# Designing a Minibinder for a Haloferacales DUF4760 Protein

The target, a DUF4760 domain-containing protein from Haloferacales, is represented by this sequence: MITIQGSTLVLATATLTGAVLGATANILWESWNKRKKRDNLRRAIWAEMMTVRPYLAGTFGPEGQFLRKTIYENNADDLTILSDDEVEAIVAFYGHIINLQAAVNQSGDETFDRNNTFAEAYMQSDVRVWFNHAVEQLYPHVDIDDGLDEVKIPGPVSL

The starting design is an 86-residue minibinder: SDKEKIEKFLEKLKISLKKALSDHGEDAGLGEFFANFLQNQPTLEEKRKSAQPVKNMFKKKYADNPELAERLSKIMDAFIKFLESL

In silico complex, binder last:
Amino acid sequence: MITIQGSTLVLATATLTGAVLGATANILWESWNKRKKRDNLRRAIWAEMMTVRPYLAGTFGPEGQFLRKTIYENNADDLTILSDDEVEAIVAFYGHIINLQAAVNQSGDETFDRNNTFAEAYMQSDVRVWFNHAVEQLYPHVDIDDGLDEVKIPGPVSL
Amino acid sequence: SDKEKIEKFLEKLKISLKKALSDHGEDAGLGEFFANFLQNQPTLEEKRKSAQPVKNMFKKKYADNPELAERLSKIMDAFIKFLESL
């Protein structure tokens, strides 16, 4: 009884095992690729935020298009691969970045006028709150040597 | 040198602004930002020009907290007076 279809059972078992292993490998490969794409996006946005940080700390003064958003805008369609908390913080941060740059772009051409316009808009904005929220969400996923508190910009008492 | 004196005073300014804001439960990071902003003005004359607008921005923002507004004004007045002495 157990061997009446021995060659057919062995073949059927081998075929089923192969299908399961193939399907499992496909699922694992797709999951790995999705995670890699997600982590690459996180690192790219982190890198862009770090180029903006010196202007938000007052270390650099405004010059040209100094509040970069190119990586954010070029990847906007892919933001949904990030967590809801990451998306909320990143979108809010770049919304403030866009508004600050627009305010400076509307100022006069003189350095004094640009600097004062930026400082006044900065004082009225929540850009540091959302910078800090975004770095908090991204920090566990990026491999940097600095501590979270070293990266954050001193700002308002937490909301 | 005057450059060295200015750098030392700006560090004291940063600490004083941050402490005043923090003591009142306000945003100490604005103290750091504006001390750096003043440091980044390229000449002594541009620092002098920028100091009064910064004082006015603090006064306007904290109009509803007169004790903090006055404390920040005294800190900025000390810096303005220091720059005039150079």
């Amino acid at each position: 009884m157990i061997t009446i279809q021995g060659s057919t059972l062995v073949l059927a078992t081998a075929t089923l095992t192969g299908a399961v292993l193939g399907a499992t490998a496909n699922i694992l490969w797709e999951s790995w690729n999705k995670r890699k794409k997600r982590d690459n996006l996180r690192r790219a946005i982190w890198a862009e935020m770090m180029t903006v940080r010196p202007y938000l700390a007052g270390t650099f003064g405004p010059e040209g298009q100094f509040l970069r958003k190119t990586i954010y805008e070029n990847n906007a369609d892919d933001l949904t691969i990030l967590s809801d908390d990451e998306v909320e913080a990143i979108v809010a941060f770049y919304g403030h970045i866009i508004n600050l740059q627009a305010a400076v772009n509307q100022s006069g051409d003189e350095t004094f006028d640009r600097n004062n316009t930026f400082a006044e808009a900065y004082m009225q904005s929540d850009v540091r709150v959302w910078f800090n929220h975004a770095v908090e969400q991204l920090y566990p996923h990026v491999d940097i040597d600095d501590g979270l508190d070293e990266v954050k910009i001193p700002g308002p008492v937490s909301l | 040198s005057d450059k060295e004196k200015i750098e030392k005073f700006l560090e004291k300014l940063k600490i004083s602004l941050k402490k005043a804001l923090s003591d009142h439960g306000e945003d100490a990071g604005l103290g750091e930002f504006f001390a750096n902003f003043l440091q980044n003005q390229p000449t002594l004359e541009e620092k002098r020009k920028s100091a009064q607008p910064v004082k006015n921005m603090f006064k306007k923002k904290y109009a509803d907290n007169p004790e903090l507004a006055e404390r920040l004004s005294k800190i900025m007045d000390a810096f303005i007076k220091f720059l005039e002495s150079l």

The target site comprises a helical face running from Phe112 to Met123, nearby Arg128, a helix-to-loop segment from Tyr55 to Gly61, and a loop from Pro154 to Pro156. All structures and outcomes here are computed predictions, untested by experiment.

Each trial alters the best design so far, called the template. Mutations are carried forward only when the variant outperforms it.

## Helix 2 and its neighbors

Trial 1 makes Phe37Ile in the binder's helix 2, replacing a ring that rests on target Asn115 and Ala119. The binder bearing Phe37Ile is predicted to engage the target less tightly than the template does. Ile37 only grazes target Gly58, Asn115 and Phe118, and new contacts from binder Gln41, Pro42 and Ser50 do not compensate. The short, branched side chain probably cannot cover the surface that the flat ring does.

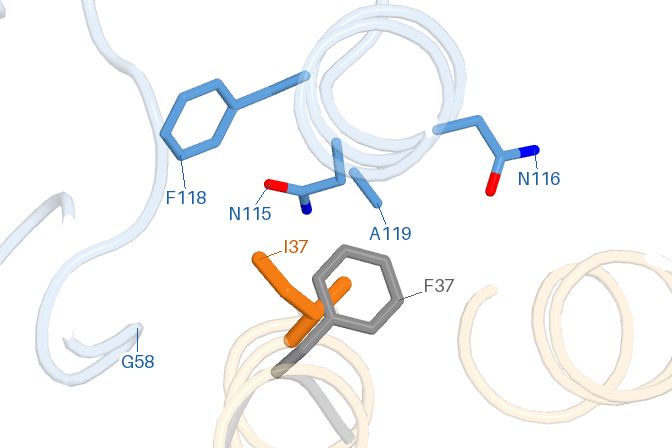
Phe37Ile, with the old side chain gray, the new one orange, and target residues including Asn115, Phe118 and Ala119 blue. Each close-up shows one of several predicted models, with close polar atoms joined by dashes; the text counts only contacts that most of the models share.

Trial 2 combines Leu30Gln and Lys49Ile. Leu30 lies against target Met123 and Arg128, and Lys49, in helix 3, against target Phe112. As a result of the pair, predicted affinity decreases sharply. The variant has no reliably modelled position on the target. A polar amide may suit the methionine poorly, but either mutation could be responsible.

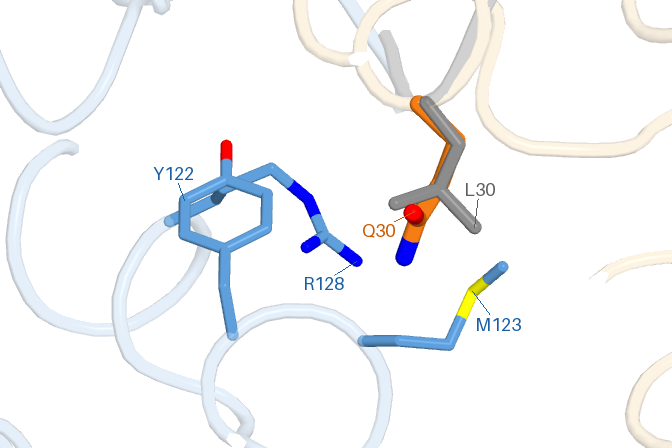
Leu30Gln beside target Tyr122, Met123 and Arg128.

Trial 3 introduces Phe33Val, Phe37Ser and Asn40His. Phe33 nestles among target Leu56, Gly58, Phe118, Ala119 and Tyr122, Phe37 covers target Asn115 and Ala119, and Asn40 hydrogen-bonds to the target backbone at Gly58 and Thr59. In silico, the variant's affinity declines relative to the template. Val33 reaches only target Ala57 and Tyr122, Ser37 forms a backbone-to-backbone hydrogen bond with target Gly58, and His40 leans on target Thr59 and Phe60. Removing both rings likely sacrifices nonpolar burial.

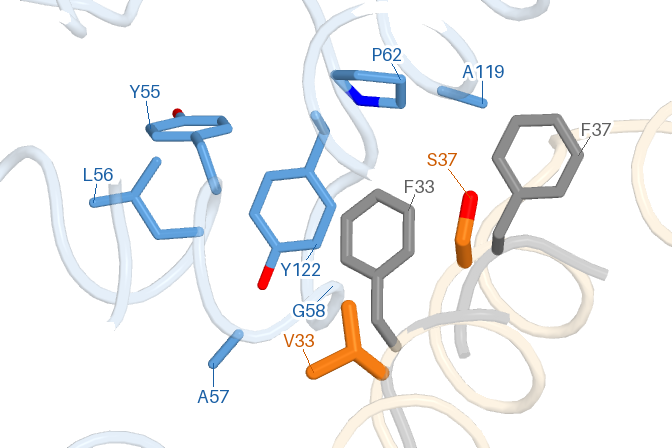
Phe33Val and Phe37Ser near target Ala57, Gly58, Ala119 and Tyr122.

Trial 4 pairs Gly29Asp with Met57Ile. Gly29 brushes target Arg128 and Pro154, while Met57 stretches from helix 3 across target Ala119, Glu120 and Met123. This variant is predicted to engage the target far less strongly than the template does. No dependable complex emerges, so contacts cannot identify the cause.

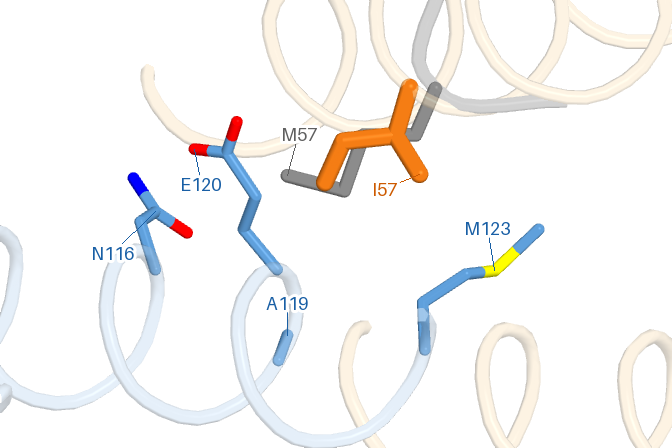
Met57Ile facing target Ala119, Glu120 and Met123.

Trial 5 makes Phe34Trp, Asn36Gln and Phe37Leu. Phe34 touches target Ala119 and Met123, Asn36 hydrogen-bonds to the backbone of target Ala57, and Phe37 meets target Asn115 and Ala119. Placed in the template, these mutations seem highly unfavorable to predicted binding. The binder's placement becomes uncertain, perhaps because reshaping neighboring side chains spoils a close fit even when their chemistry is conserved.

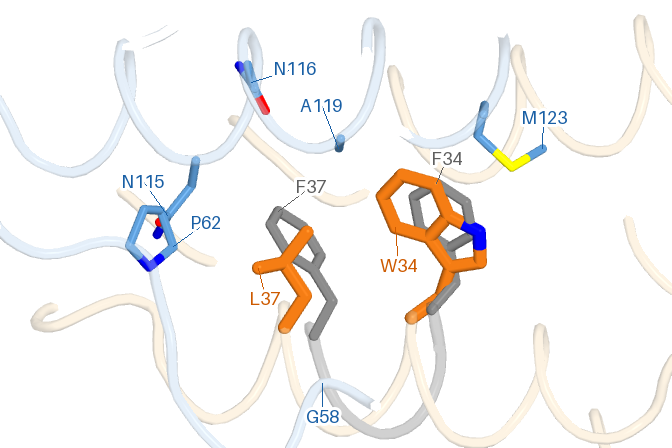
Phe37Leu and Phe34Trp near target Asn115, Ala119 and Met123.

## The rim and the scaffold behind it

Trial 6 makes Ala78Asp in helix 4, where the alanine has no persistent contact with the target. The binder bearing Ala78Asp is expected to engage the target more tightly than the template does, and it becomes the new template. Asp78 also stays clear of the target, so contacts do not explain the gain. An effect on the binder's charge or fold is possible.

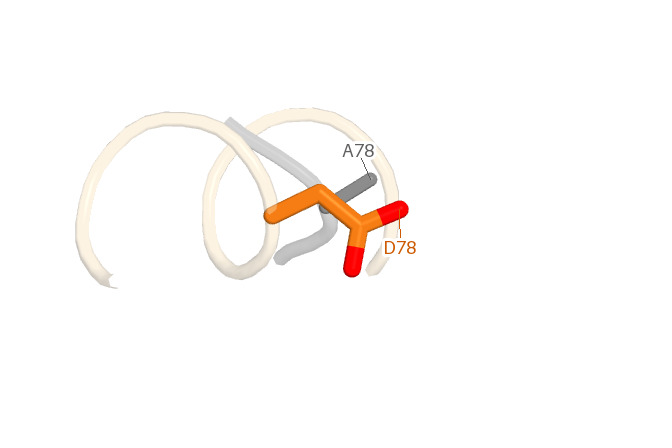
Ala78Asp, with no target residue near enough to draw.

Trial 7 combines Leu30Ser, Asn36Asp and Pro42Lys. Leu30 now touches target Tyr122, Met123 and Arg128, Asn36 bonds to the backbone of target Ala57, and the loop residue Pro42 has no steady partner. With these mutations, computed affinity decreases greatly, and no credible binding arrangement is found. Serine offers little nonpolar surface, and a charged aspartate side chain cannot donate a hydrogen bond as asparagine can. Either may contribute.

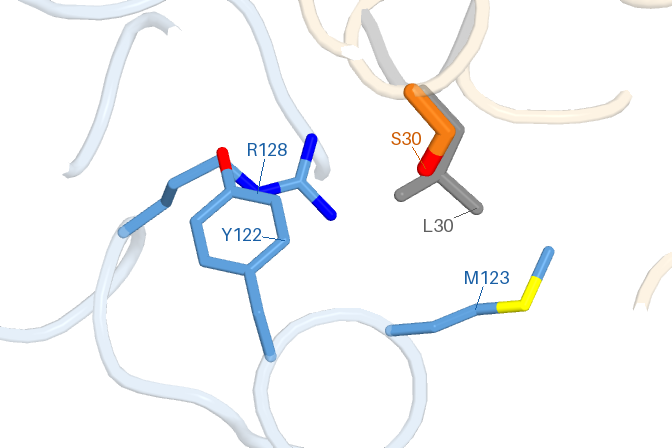
Leu30Ser, overlaid on the earlier design's pose, beside target Tyr122, Met123 and Arg128.

Trial 8 introduces Glu32Asp, Gln52Glu and Pro53Phe. Glu32 skims target Pro154, Pro53 skims target Asn116, and Gln52 makes no lasting contact. In silico, affinity improves over the template, and all three mutations are kept. Asp32 settles against target Pro154 and Phe53 against target Asn116, while Glu52 remains free. Binder Gln41 gains a hydrogen bond to target Asn115, although Leu30 releases target Tyr122 and Arg128. Exchanging proline for phenylalanine may steady helix 3 and widen the interface, but its share is not isolated.

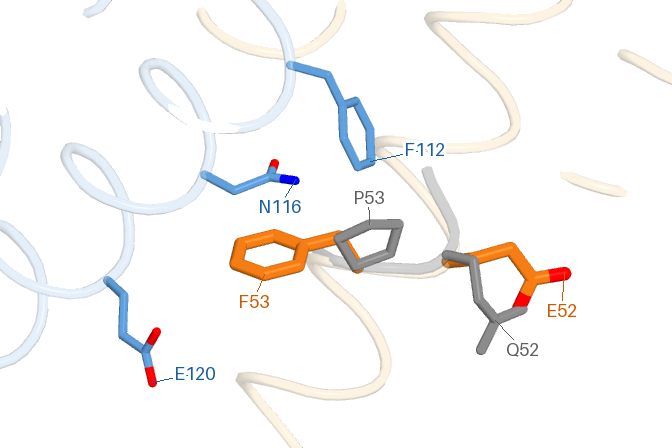
Pro53Phe and Gln52Glu with target Phe112, Asn116 and Glu120.

Trial 9 makes Leu21Phe, Phe53His and Met57Ile. Leu21, in helix 1, lies outside the interface, Phe53 covers target Asn116, and Met57 spans target Ala119, Glu120 and Met123. The variant is modelled as engaging the target less strongly than the template does. Phe21 finds no partner, His53 adds a hydrogen bond to the backbone of target Asn116, and Ile57 keeps the methionine's neighbors. Binder Phe34, however, loses target Ala119, which suggests disturbed central packing.

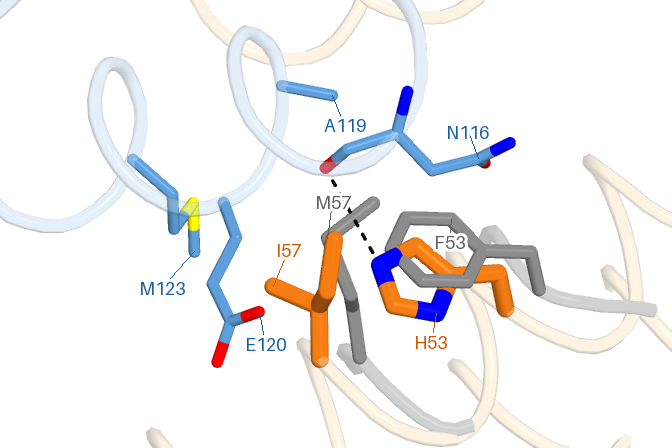
Met57Ile and Phe53His opposite target Asn116, Ala119, Glu120 and Met123.

## The pocket between target Leu56 and Tyr122

Trial 10 pairs Phe33Trp with Phe37Leu. Phe33 occupies the pocket lined by target Leu56, Ala57, Gly58, Phe118, Ala119 and Tyr122, with Phe37 alongside on target Asn115 and Ala119. In the template, the pair appears strongly unfavorable to modelled binding. Trp33 hydrogen-bonds to the backbone of target Tyr55, but Leu37 shifts to target Pro62. Binder Leu30, Phe34 and Gln41 lose contact with target Met123, Ala119 and Asn115, respectively. The larger ring may lever helix 2 out of place.

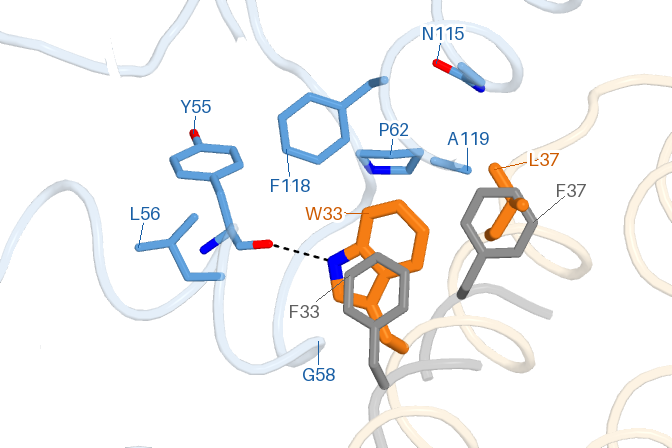
Phe33Trp and Phe37Leu among target Tyr55, Pro62, Phe118 and Ala119.

Trial 11 changes the same pocket residue alone, with Phe33Ile. The binder bearing it is predicted to engage the target far less tightly than the template does. Ile33 touches target Ala57, Phe60, Tyr122 and Arg128, abandoning much of the pocket. Binder Phe34 and Phe37 pick up target Phe60, while Leu30 loses target Met123 and Phe34 loses target Ala119. Hydrophobicity alone seems insufficient, and the phenyl ring's size and shape probably seat the whole helix.

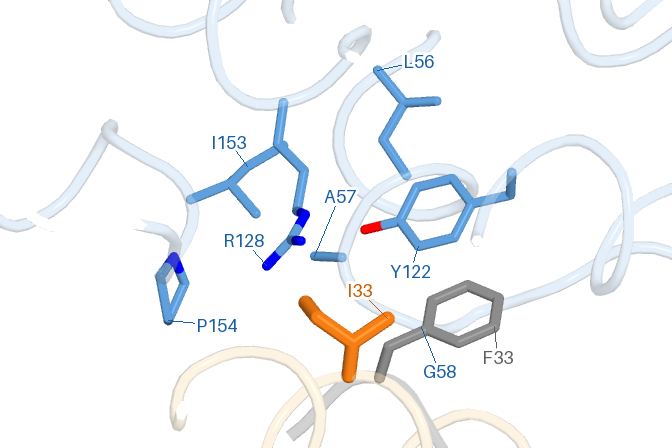
Phe33Ile with target Leu56, Ala57, Tyr122 and Arg128.

Trial 12 combines Leu30Phe, Phe33Lys and Phe53Ile, whose original residues contact target Met123, the pocket and target Asn116, respectively. As a result, expected affinity falls steeply. The complex cannot be modelled with confidence. Burying a charged lysine in a largely nonpolar pocket is a plausible cost, though the other mutations may add to it.

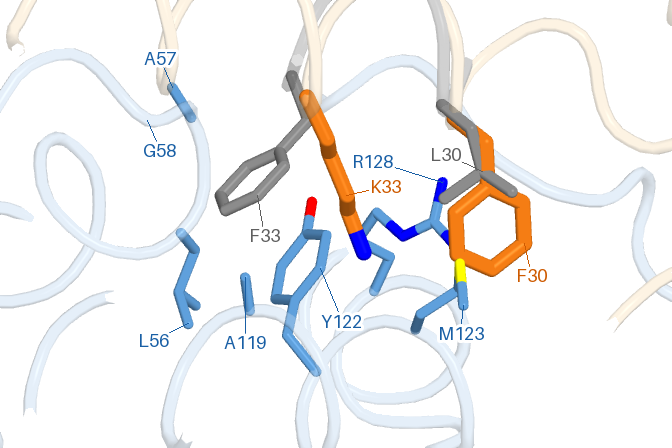
Phe33Lys and Leu30Phe, overlaid on the earlier design's pose, near target Leu56, Tyr122 and Met123.

## The flanks at target Phe112 and Pro154

Trial 13 makes Ser50His and Met57Gln in helix 3. Ser50 scarcely reaches target Phe112, and Met57 lies over target Ala119, Glu120 and Met123. In silico, affinity rises above the template's, and both mutations are retained. His50 rests on target Phe112 and hydrogen-bonds to target Asn115. Gln57 keeps target Glu120 and Met123, while Phe53 extends to target Ala119. Histidine's polar ring may suit adjacent aromatic and amide partners, and unbranched glutamine may mimic methionine better than isoleucine does. Neither mutation is tested alone.

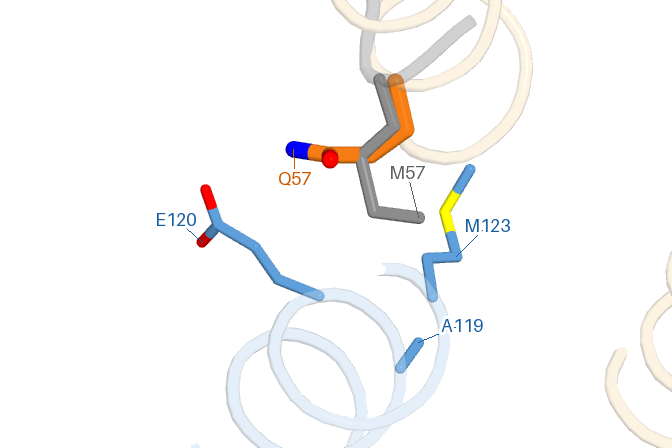
Met57Gln against target Ala119, Glu120 and Met123.

Trial 14 introduces Asp32Phe, Lys49Asn and Phe53Tyr. Asp32 touches target Pro154, Lys49 target Phe112, and Phe53 target Asn116 and Ala119. The variant is predicted to engage the target less strongly than the template does. Phe32 adds target Ala57, Asn49 retains target Phe112, and Tyr53 bonds to the backbone of target Asn116 but leaves Ala119. Binder His50 switches its hydrogen bond to target Asn116, and Lys60 loses a salt bridge with target Glu120. The losses may outweigh the additions.

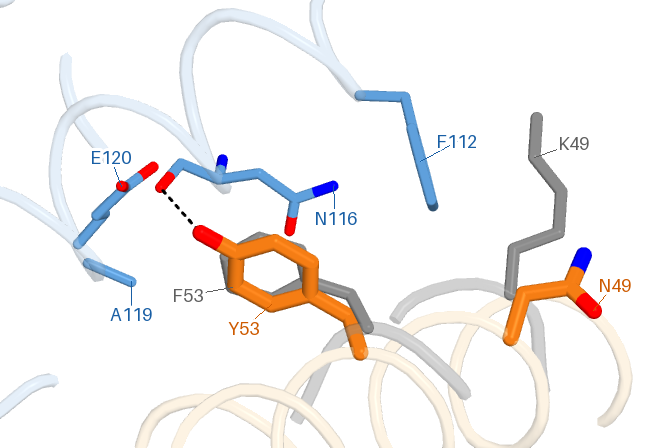
Phe53Tyr and Lys49Asn near target Phe112, Asn116, Ala119 and Glu120.

Trial 15 combines Gly29Trp, Asp32Arg and Phe37Tyr. Gly29 lightly touches target Arg128, Pro154 and Gly155, Asp32 meets target Pro154, and Phe37 covers target Asn115 and Ala119. Placed in the template, the set seems very unfavorable to predicted binding. Trp29 packs broadly and hydrogen-bonds to target Tyr122 and the Leu56 backbone, and Tyr37 adds target Phe60. Yet Arg32 has no stable partner, and His50 loses its bond to target Asn115. The added contacts may come at the price of crowding.

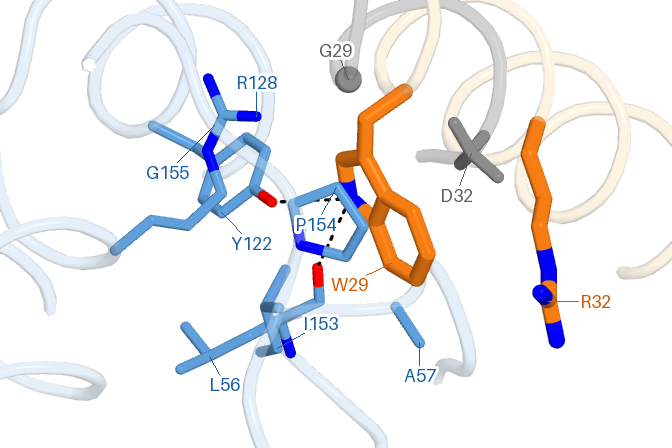
Gly29Trp and Asp32Arg with target Leu56, Tyr122, Arg128 and Pro154.

## The whole interface

The best design comes from trial 13 and carries Glu32Asp, Ser50His, Gln52Glu, Pro53Phe, Met57Gln and Ala78Asp. It is predicted to bind far better than the starting design, with a confidently modelled interface.

Its sequence is: SDKEKIEKFLEKLKISLKKALSDHGEDAGLGDFFANFLQNQPTLEEKRKHAEFVKNQFKKKYADNPELAERLSKIMDDFIKFLESL

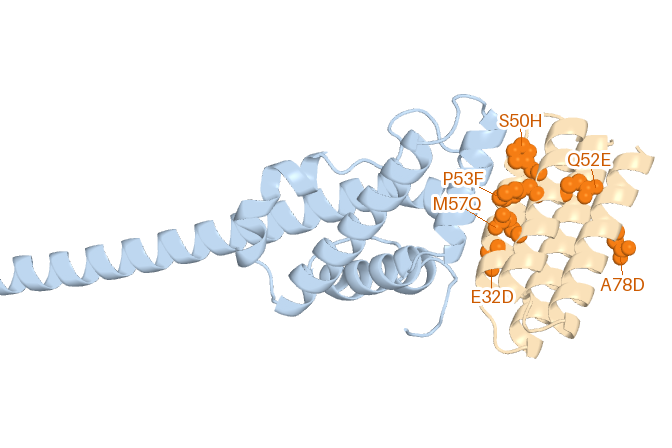
The final complex, with the target pale blue, the binder pale orange, and side chains that differ from the start as orange spheres.

The predictions favor a nonpolar core on binder helix 2. The clearest preferences, each supported by a single mutation, are phenylalanine at 33 for the pocket and at 37 for target Asn115 and Ala119. Binder Leu30, Phe34 and Phe58 gather around target Met123. At the polar border, Asp27 pairs with target Arg128, Asn36 with the target Ala57 backbone, Gln41 with target Asn115, and Lys60 with target Glu120.

On the weaker evidence of combined mutations, the predictions favor binder aspartate at 32, histidine at 50, phenylalanine at 53 and a long, unbranched side chain at 57. Asp78 helps on its own, apparently indirectly. They argue against replacing either phenyl ring at 33 or 37 and, more tentatively, against polar residues at 30, anything larger than glycine at 29, and changes to Asn36. Extra contacts tend not to improve predicted binding when they disturb those already in place.